Researcher: The target is a spore coat protein from Shewanella, possibly just one domain of it: MKDITTAESVYLSLKAMERAVQAFADVADDWCEDDPKQALVQLLSENLTQQLQAHQQAVYGALSSIQPLAAA

The starting design is a 91-residue minibinder: SSAIVKIIKKLLGDNADQIIKLMDKVAKSDSDDPNSEKLISRTQDSMDNLKKQVKKLEKEAEDDDDDAIEAEIKFLKMFIALFEGLIELLA

Where do they meet?

Modeller: Every structure and outcome here is computed, not measured. The site is mostly helical. The binder's third and fourth helices cover a nonpolar stretch that includes target Met17, Val21, Phe24 and Leu48. Its first two helices lie along target Pro36 to Leu48, and a binder loop approaches target Lys37.

Researcher: True or false: with Asn35Asp, the binder is predicted to bind less well than the start.

Modeller: False; predicted binding improves, making this the incumbent, the best design so far. In helix 3, binder Asn35 rests against target Trp31. Aspartate keeps that contact, adds target Cys32 and hydrogen-bonds to its backbone, plausibly anchoring that loop. The backbone of binder Ser31 also gains a hydrogen bond to target Lys37.

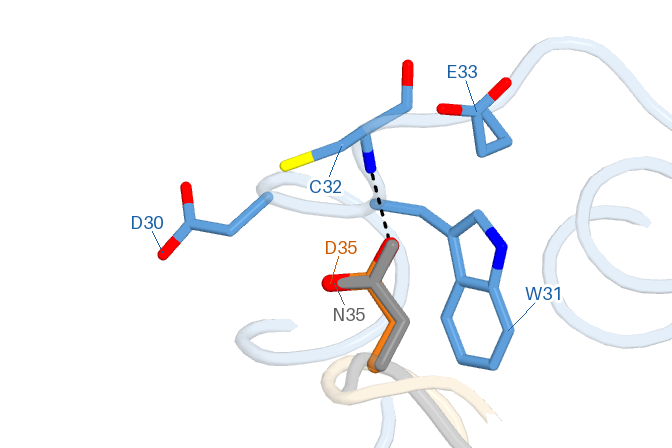
Asn35Asp near target Trp31 and Cys32, with the old side chain gray, the new one orange and target residues blue. Only one of the repeated predictions is pictured each time, with dashes for its possible hydrogen bonds; a bond that most other predictions lack is treated as absent in the text.

Researcher: If Asn15Asp were the only difference from the incumbent, would predicted binding stay the same?

Modeller: Yes, about the same. Either side chain in this binder loop touches and hydrogen-bonds to target Asn47, so the charge appears to add nothing. The edit is not kept.

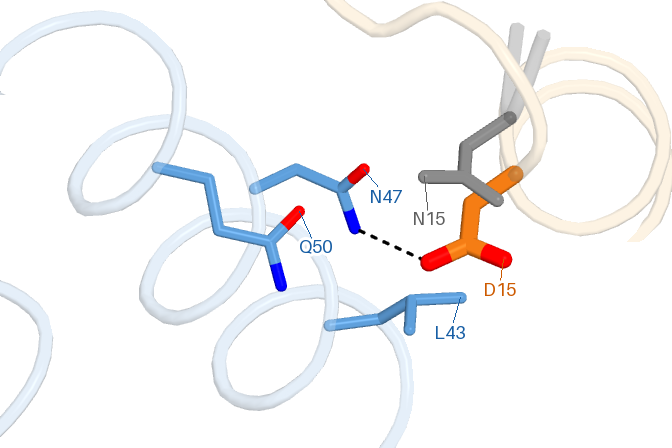
Asn15Asp beside target Leu43, Asn47 and Gln50.

Researcher: Does Leu82Met/Leu89Ile bind more tightly or more loosely?

Modeller: More loosely, by prediction. In helix 4, methionine adds target Leu44 to the existing Leu48 contact, while binder position 89 loses its faint touch on target Leu40. Binder Asp35 also trades its bond to target Cys32 for one to Trp31. Neither edit can be blamed alone.

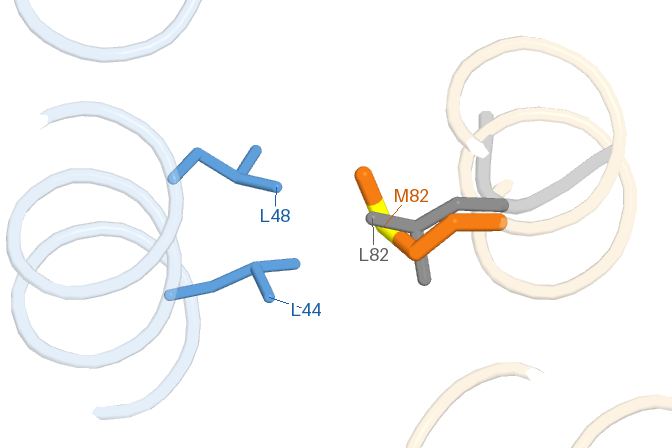
Leu82Met beside target Leu44 and Leu48.

Researcher: Does Val26Trp/Thr43Lys show enhanced affinity over the incumbent?

Modeller: No, predicted affinity is diminished. Binder Val26, in helix 2, fits against target Pro36, Lys37 and Leu40. Tryptophan loses Leu40, perhaps because it is too bulky to sit the same way. In helix 3, threonine grazes target Phe24, whereas lysine finds no lasting partner.

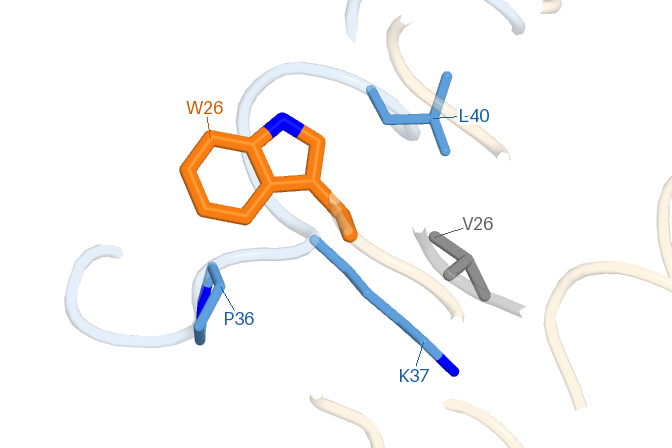
Val26Trp beside target Pro36, Lys37 and Leu40.

Researcher: What's the verdict on Glu72Leu/Phe83Leu?

Modeller: Very unfavourable, with far weaker predicted binding. Binder Glu72, in helix 4, hydrogen-bonds to target Ser13 and His55. Leucine touches target Val10 and Leu14 but can make neither bond. That is a likely cost, though binder position 83 also shifts from target Ala20 to Phe24.

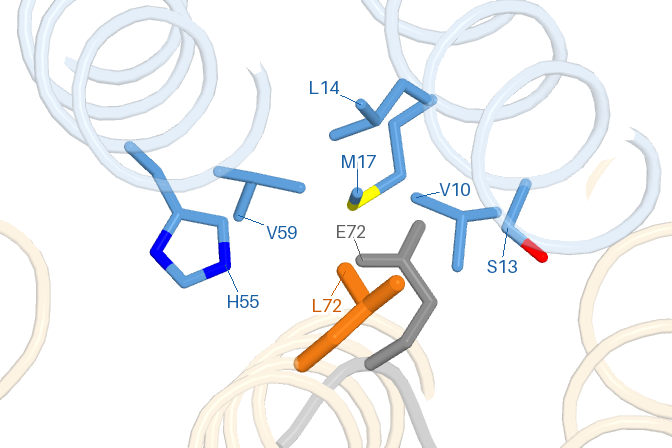
Glu72Leu among target Val10, Ser13, Leu14 and His55.

Researcher: Is binding worse or better with Gln18Glu/Leu86Ala?

Modeller: Neither; predicted binding is about unchanged, and the incumbent stays. Binder position 18, in helix 2, still meets target Leu43. In helix 4, alanine keeps target Phe24 but no longer reaches Leu44, suggesting that this contact is dispensable.

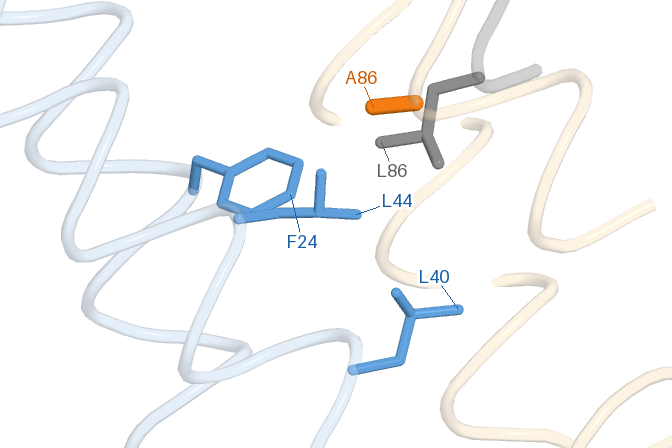
Leu86Ala beside target Phe24, Leu40 and Leu44.

Researcher: True or false: with Asp35Lys, the binder no longer binds as well as the incumbent.

Modeller: True, it is predicted to bind less well. Lysine still lies against target Trp31, but bonds to the backbone of target Asp30 instead of Cys32. This loop seems to prefer a short, charged hydrogen-bond acceptor to a long donor.

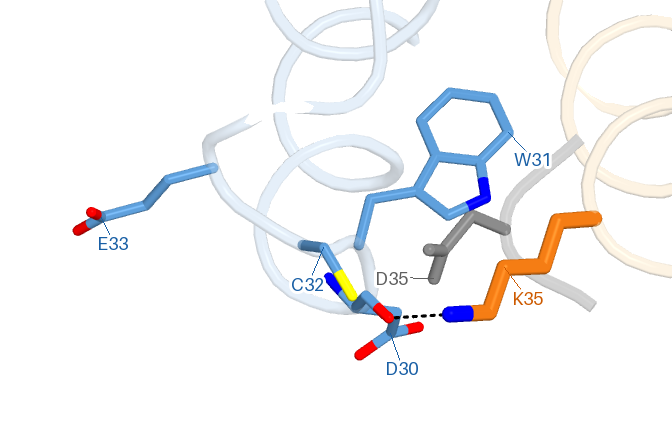
Asp35Lys beside target Asp30, Trp31 and Cys32.

Researcher: If Val26Ile/Asp35Glu were the only difference, would binding remain the same?

Modeller: No, it is expected to decrease. Isoleucine keeps valine's partners, target Pro36, Lys37 and Leu40. Glutamate loses target Cys32 and comes close to the target's own Asp35, a like charge. Length may therefore matter as well as charge, although the two edits aren't separated.

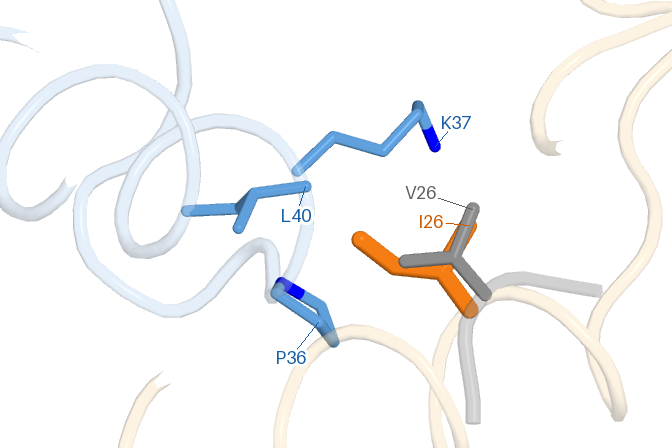
Val26Ile beside target Pro36, Lys37 and Leu40.

Researcher: Would Leu12Val/Ile69Ser hold the target more tightly or more loosely?

Modeller: More loosely, as modelled. Valine in helix 1 preserves the contact with target Asn47. In helix 4, isoleucine sits against target Thr6, while serine only skims Thr6 and Val10. Lost nonpolar packing may contribute, as may the loss of binder Asp35's bond to target Cys32.

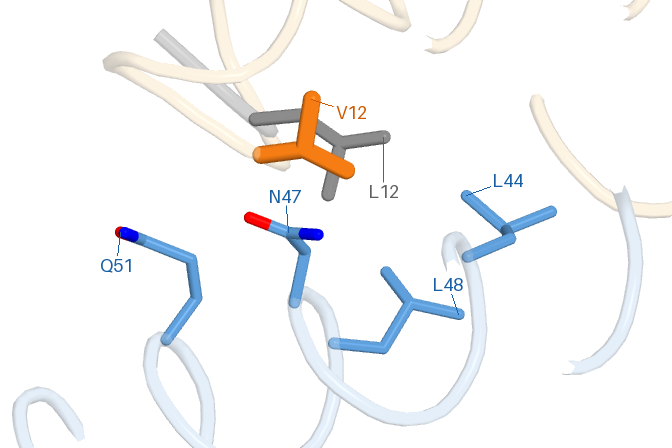
Leu12Val near target Asn47, Leu48 and Gln51.

Researcher: Is affinity enhanced with Asp35Arg/Leu39Ile?

Modeller: No, computed affinity falls. Arginine retains target Trp31 but gives up Cys32. Nearby in helix 3, isoleucine keeps target Val27, Trp31 and Val41 but loses Phe24. The salt bridge from binder Asp33 to target Lys37 also disappears. Either edit could be responsible.

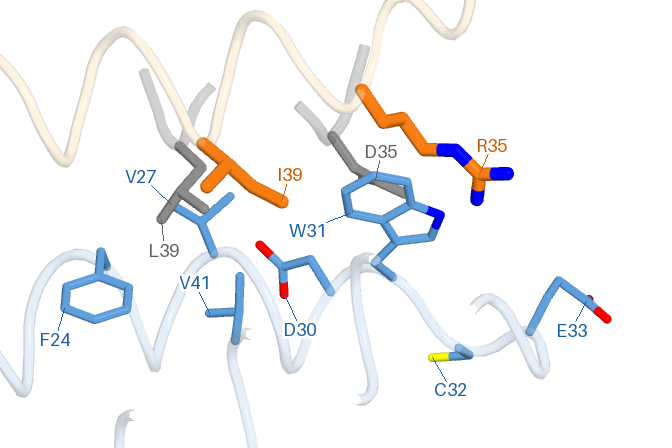
Asp35Arg/Leu39Ile among target Phe24, Val27, Trp31, Cys32 and Val41.

Researcher: What's the verdict on Ala68Ile/Leu86Ile?

Modeller: Favourable: predicted binding improves, and both edits join Asn35Asp in the incumbent. In helix 4, binder Ala68 reaches only target Met1, whereas isoleucine also reaches Val10, Ala62 and Leu63. Binder position 86 keeps target Phe24 and Leu44. Filling the nonpolar patch is a plausible explanation, but the gain belongs to the pair.

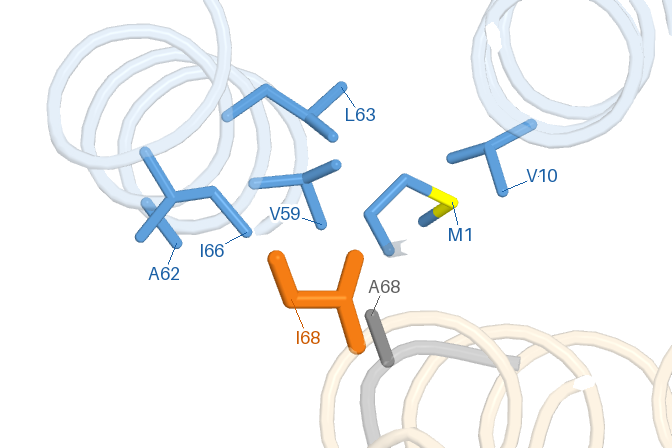
Ala68Ile among target Met1, Val10, Ala62 and Leu63.

Researcher: Is binding worse or better with Gln18Lys/Ile68Val?

Modeller: Neither; the prediction is about level, so the incumbent stands. Lysine keeps the contact with target Leu43. Valine holds target Met1 and Leu63 while losing Val10 and Ala62, so a smaller branched side chain may be enough.

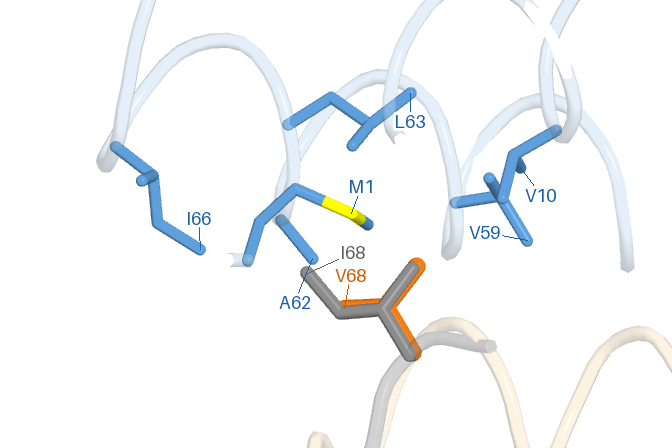
Ile68Val among target Met1, Val10, Ala62 and Leu63.

Researcher: True or false: Asp33Glu/Phe75Val binds less well than the incumbent.

Modeller: True, according to the prediction. Binder loop position 33 keeps its salt bridge to target Lys37. In helix 4, phenylalanine spans target Met17, Leu52 and His55, and valine falls short of Leu52. The missing ring is the likelier cause, though it isn't isolated.

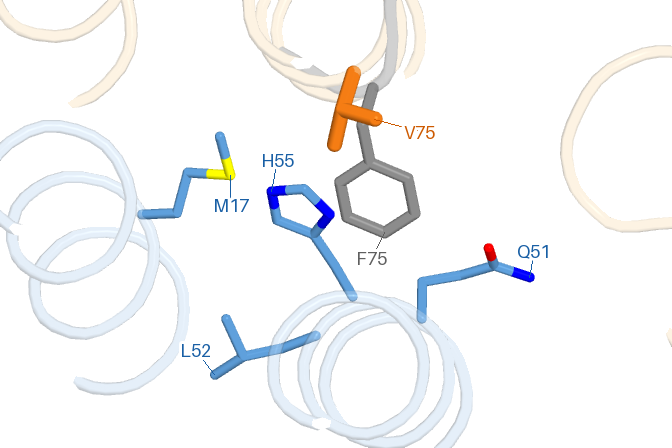
Phe75Val beside target Met17, Leu52 and His55.

Researcher: With Ile69Leu as the only difference, would binding remain the same?

Modeller: Yes, predicted binding is much the same, and the edit is left behind. Both side chains lie against target Thr6, which seems to accept either nonpolar shape.

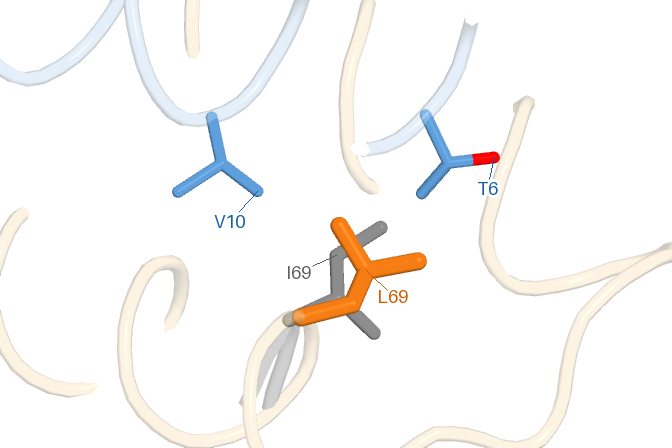
Ile69Leu beside target Thr6 and Val10.

Researcher: Does the Ser29Asp design bind more tightly or more loosely?

Modeller: Neither; it is modelled to bind about as well, and isn't adopted. This loop serine has no stable target partner. Aspartate touches target Lys37 but also nears target Asp35, so the new contact and the repulsion may cancel.

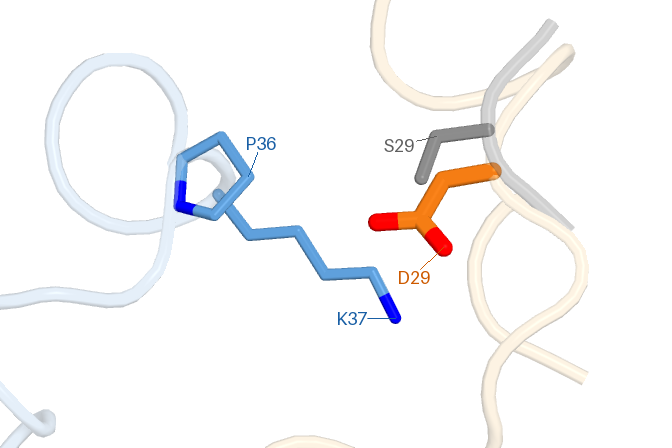
Ser29Asp beside target Pro36 and Lys37.

Researcher: Does Ser36Ala show enhanced affinity?

Modeller: No, predicted affinity is comparable, and serine stays. In helix 3, it hydrogen-bonds to target Lys37, while alanine leans on target Trp31 instead. That bond appears replaceable.

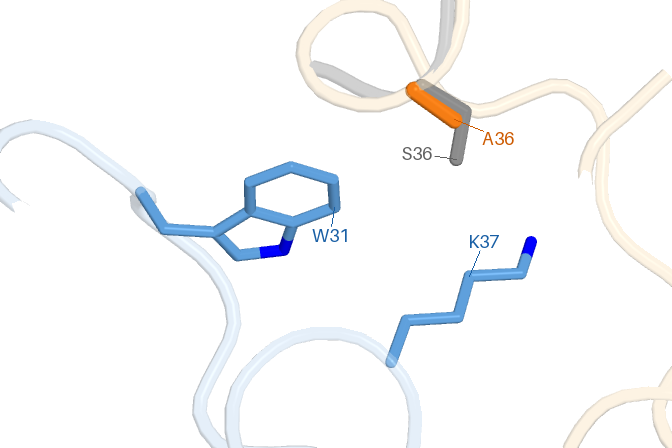
Ser36Ala beside target Trp31 and Lys37.

Researcher: What's the verdict on Leu22Ala/Asp33Ser?

Modeller: Neutral: predicted binding hardly changes, and neither edit is kept. In helix 2, alanine retains target Leu40 but loses Ala39. Serine gives up the salt bridge to target Lys37 and only brushes Trp31. The contacts don't explain why these losses cost so little.

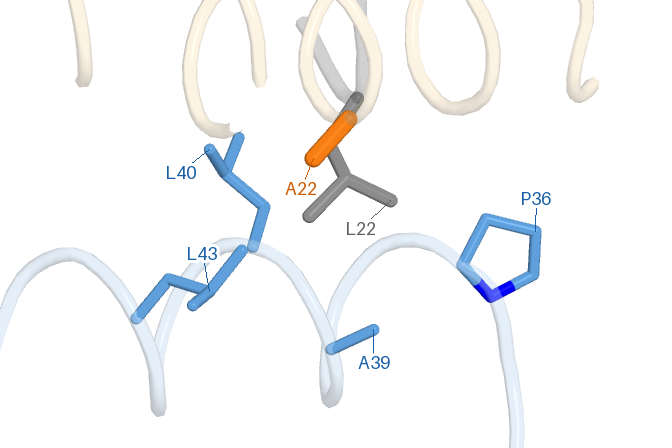
Leu22Ala beside target Ala39, Leu40 and Leu43.

Researcher: Which design is best overall?

Modeller: Asn35Asp/Ala68Ile/Leu86Ile, which has a confidently modelled interface and is predicted to bind far better than the start: SSAIVKIIKKLLGDNADQIIKLMDKVAKSDSDDPDSEKLISRTQDSMDNLKKQVKKLEKEAEDDDDDIIEAEIKFLKMFIALFEGIIELLA

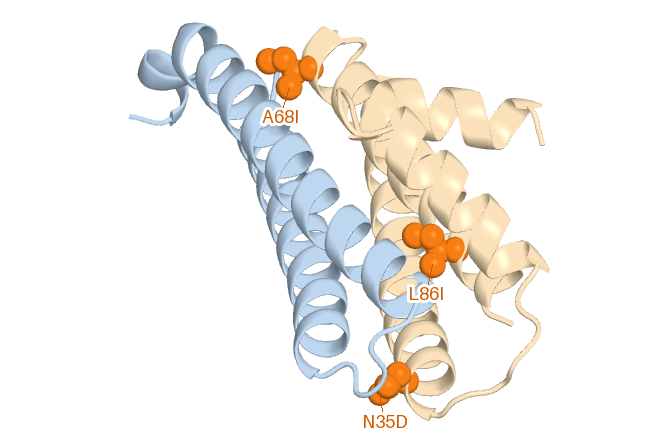
The final complex, with the target pale blue, the binder pale orange and the Asn35Asp/Ala68Ile/Leu86Ile side chains as orange spheres.

Researcher: What does this target want from a binder?

Modeller: The predictions favour a broad nonpolar face with well-placed polar anchors. The clearest preference is aspartate at binder position 35, bonded to the backbone of target Cys32. Paired edits also point to a branched nonpolar residue at binder position 68, glutamate at 72 for target Ser13 and His55, and a large ring at binder position 75. They are consistent with keeping binder Val26 and Leu39, and either isoleucine or leucine serves at 69.

Binder positions 15, 18, 22, 29, 33, 36 and 86 each tolerate some change. The predictions argue against longer side chains at 35, whatever their charge. With the caution that these edits come in pairs, they also disfavour tryptophan at 26, serine at 69, valine at 75 and, most strongly, replacing binder Glu72 and Phe83 together with leucines.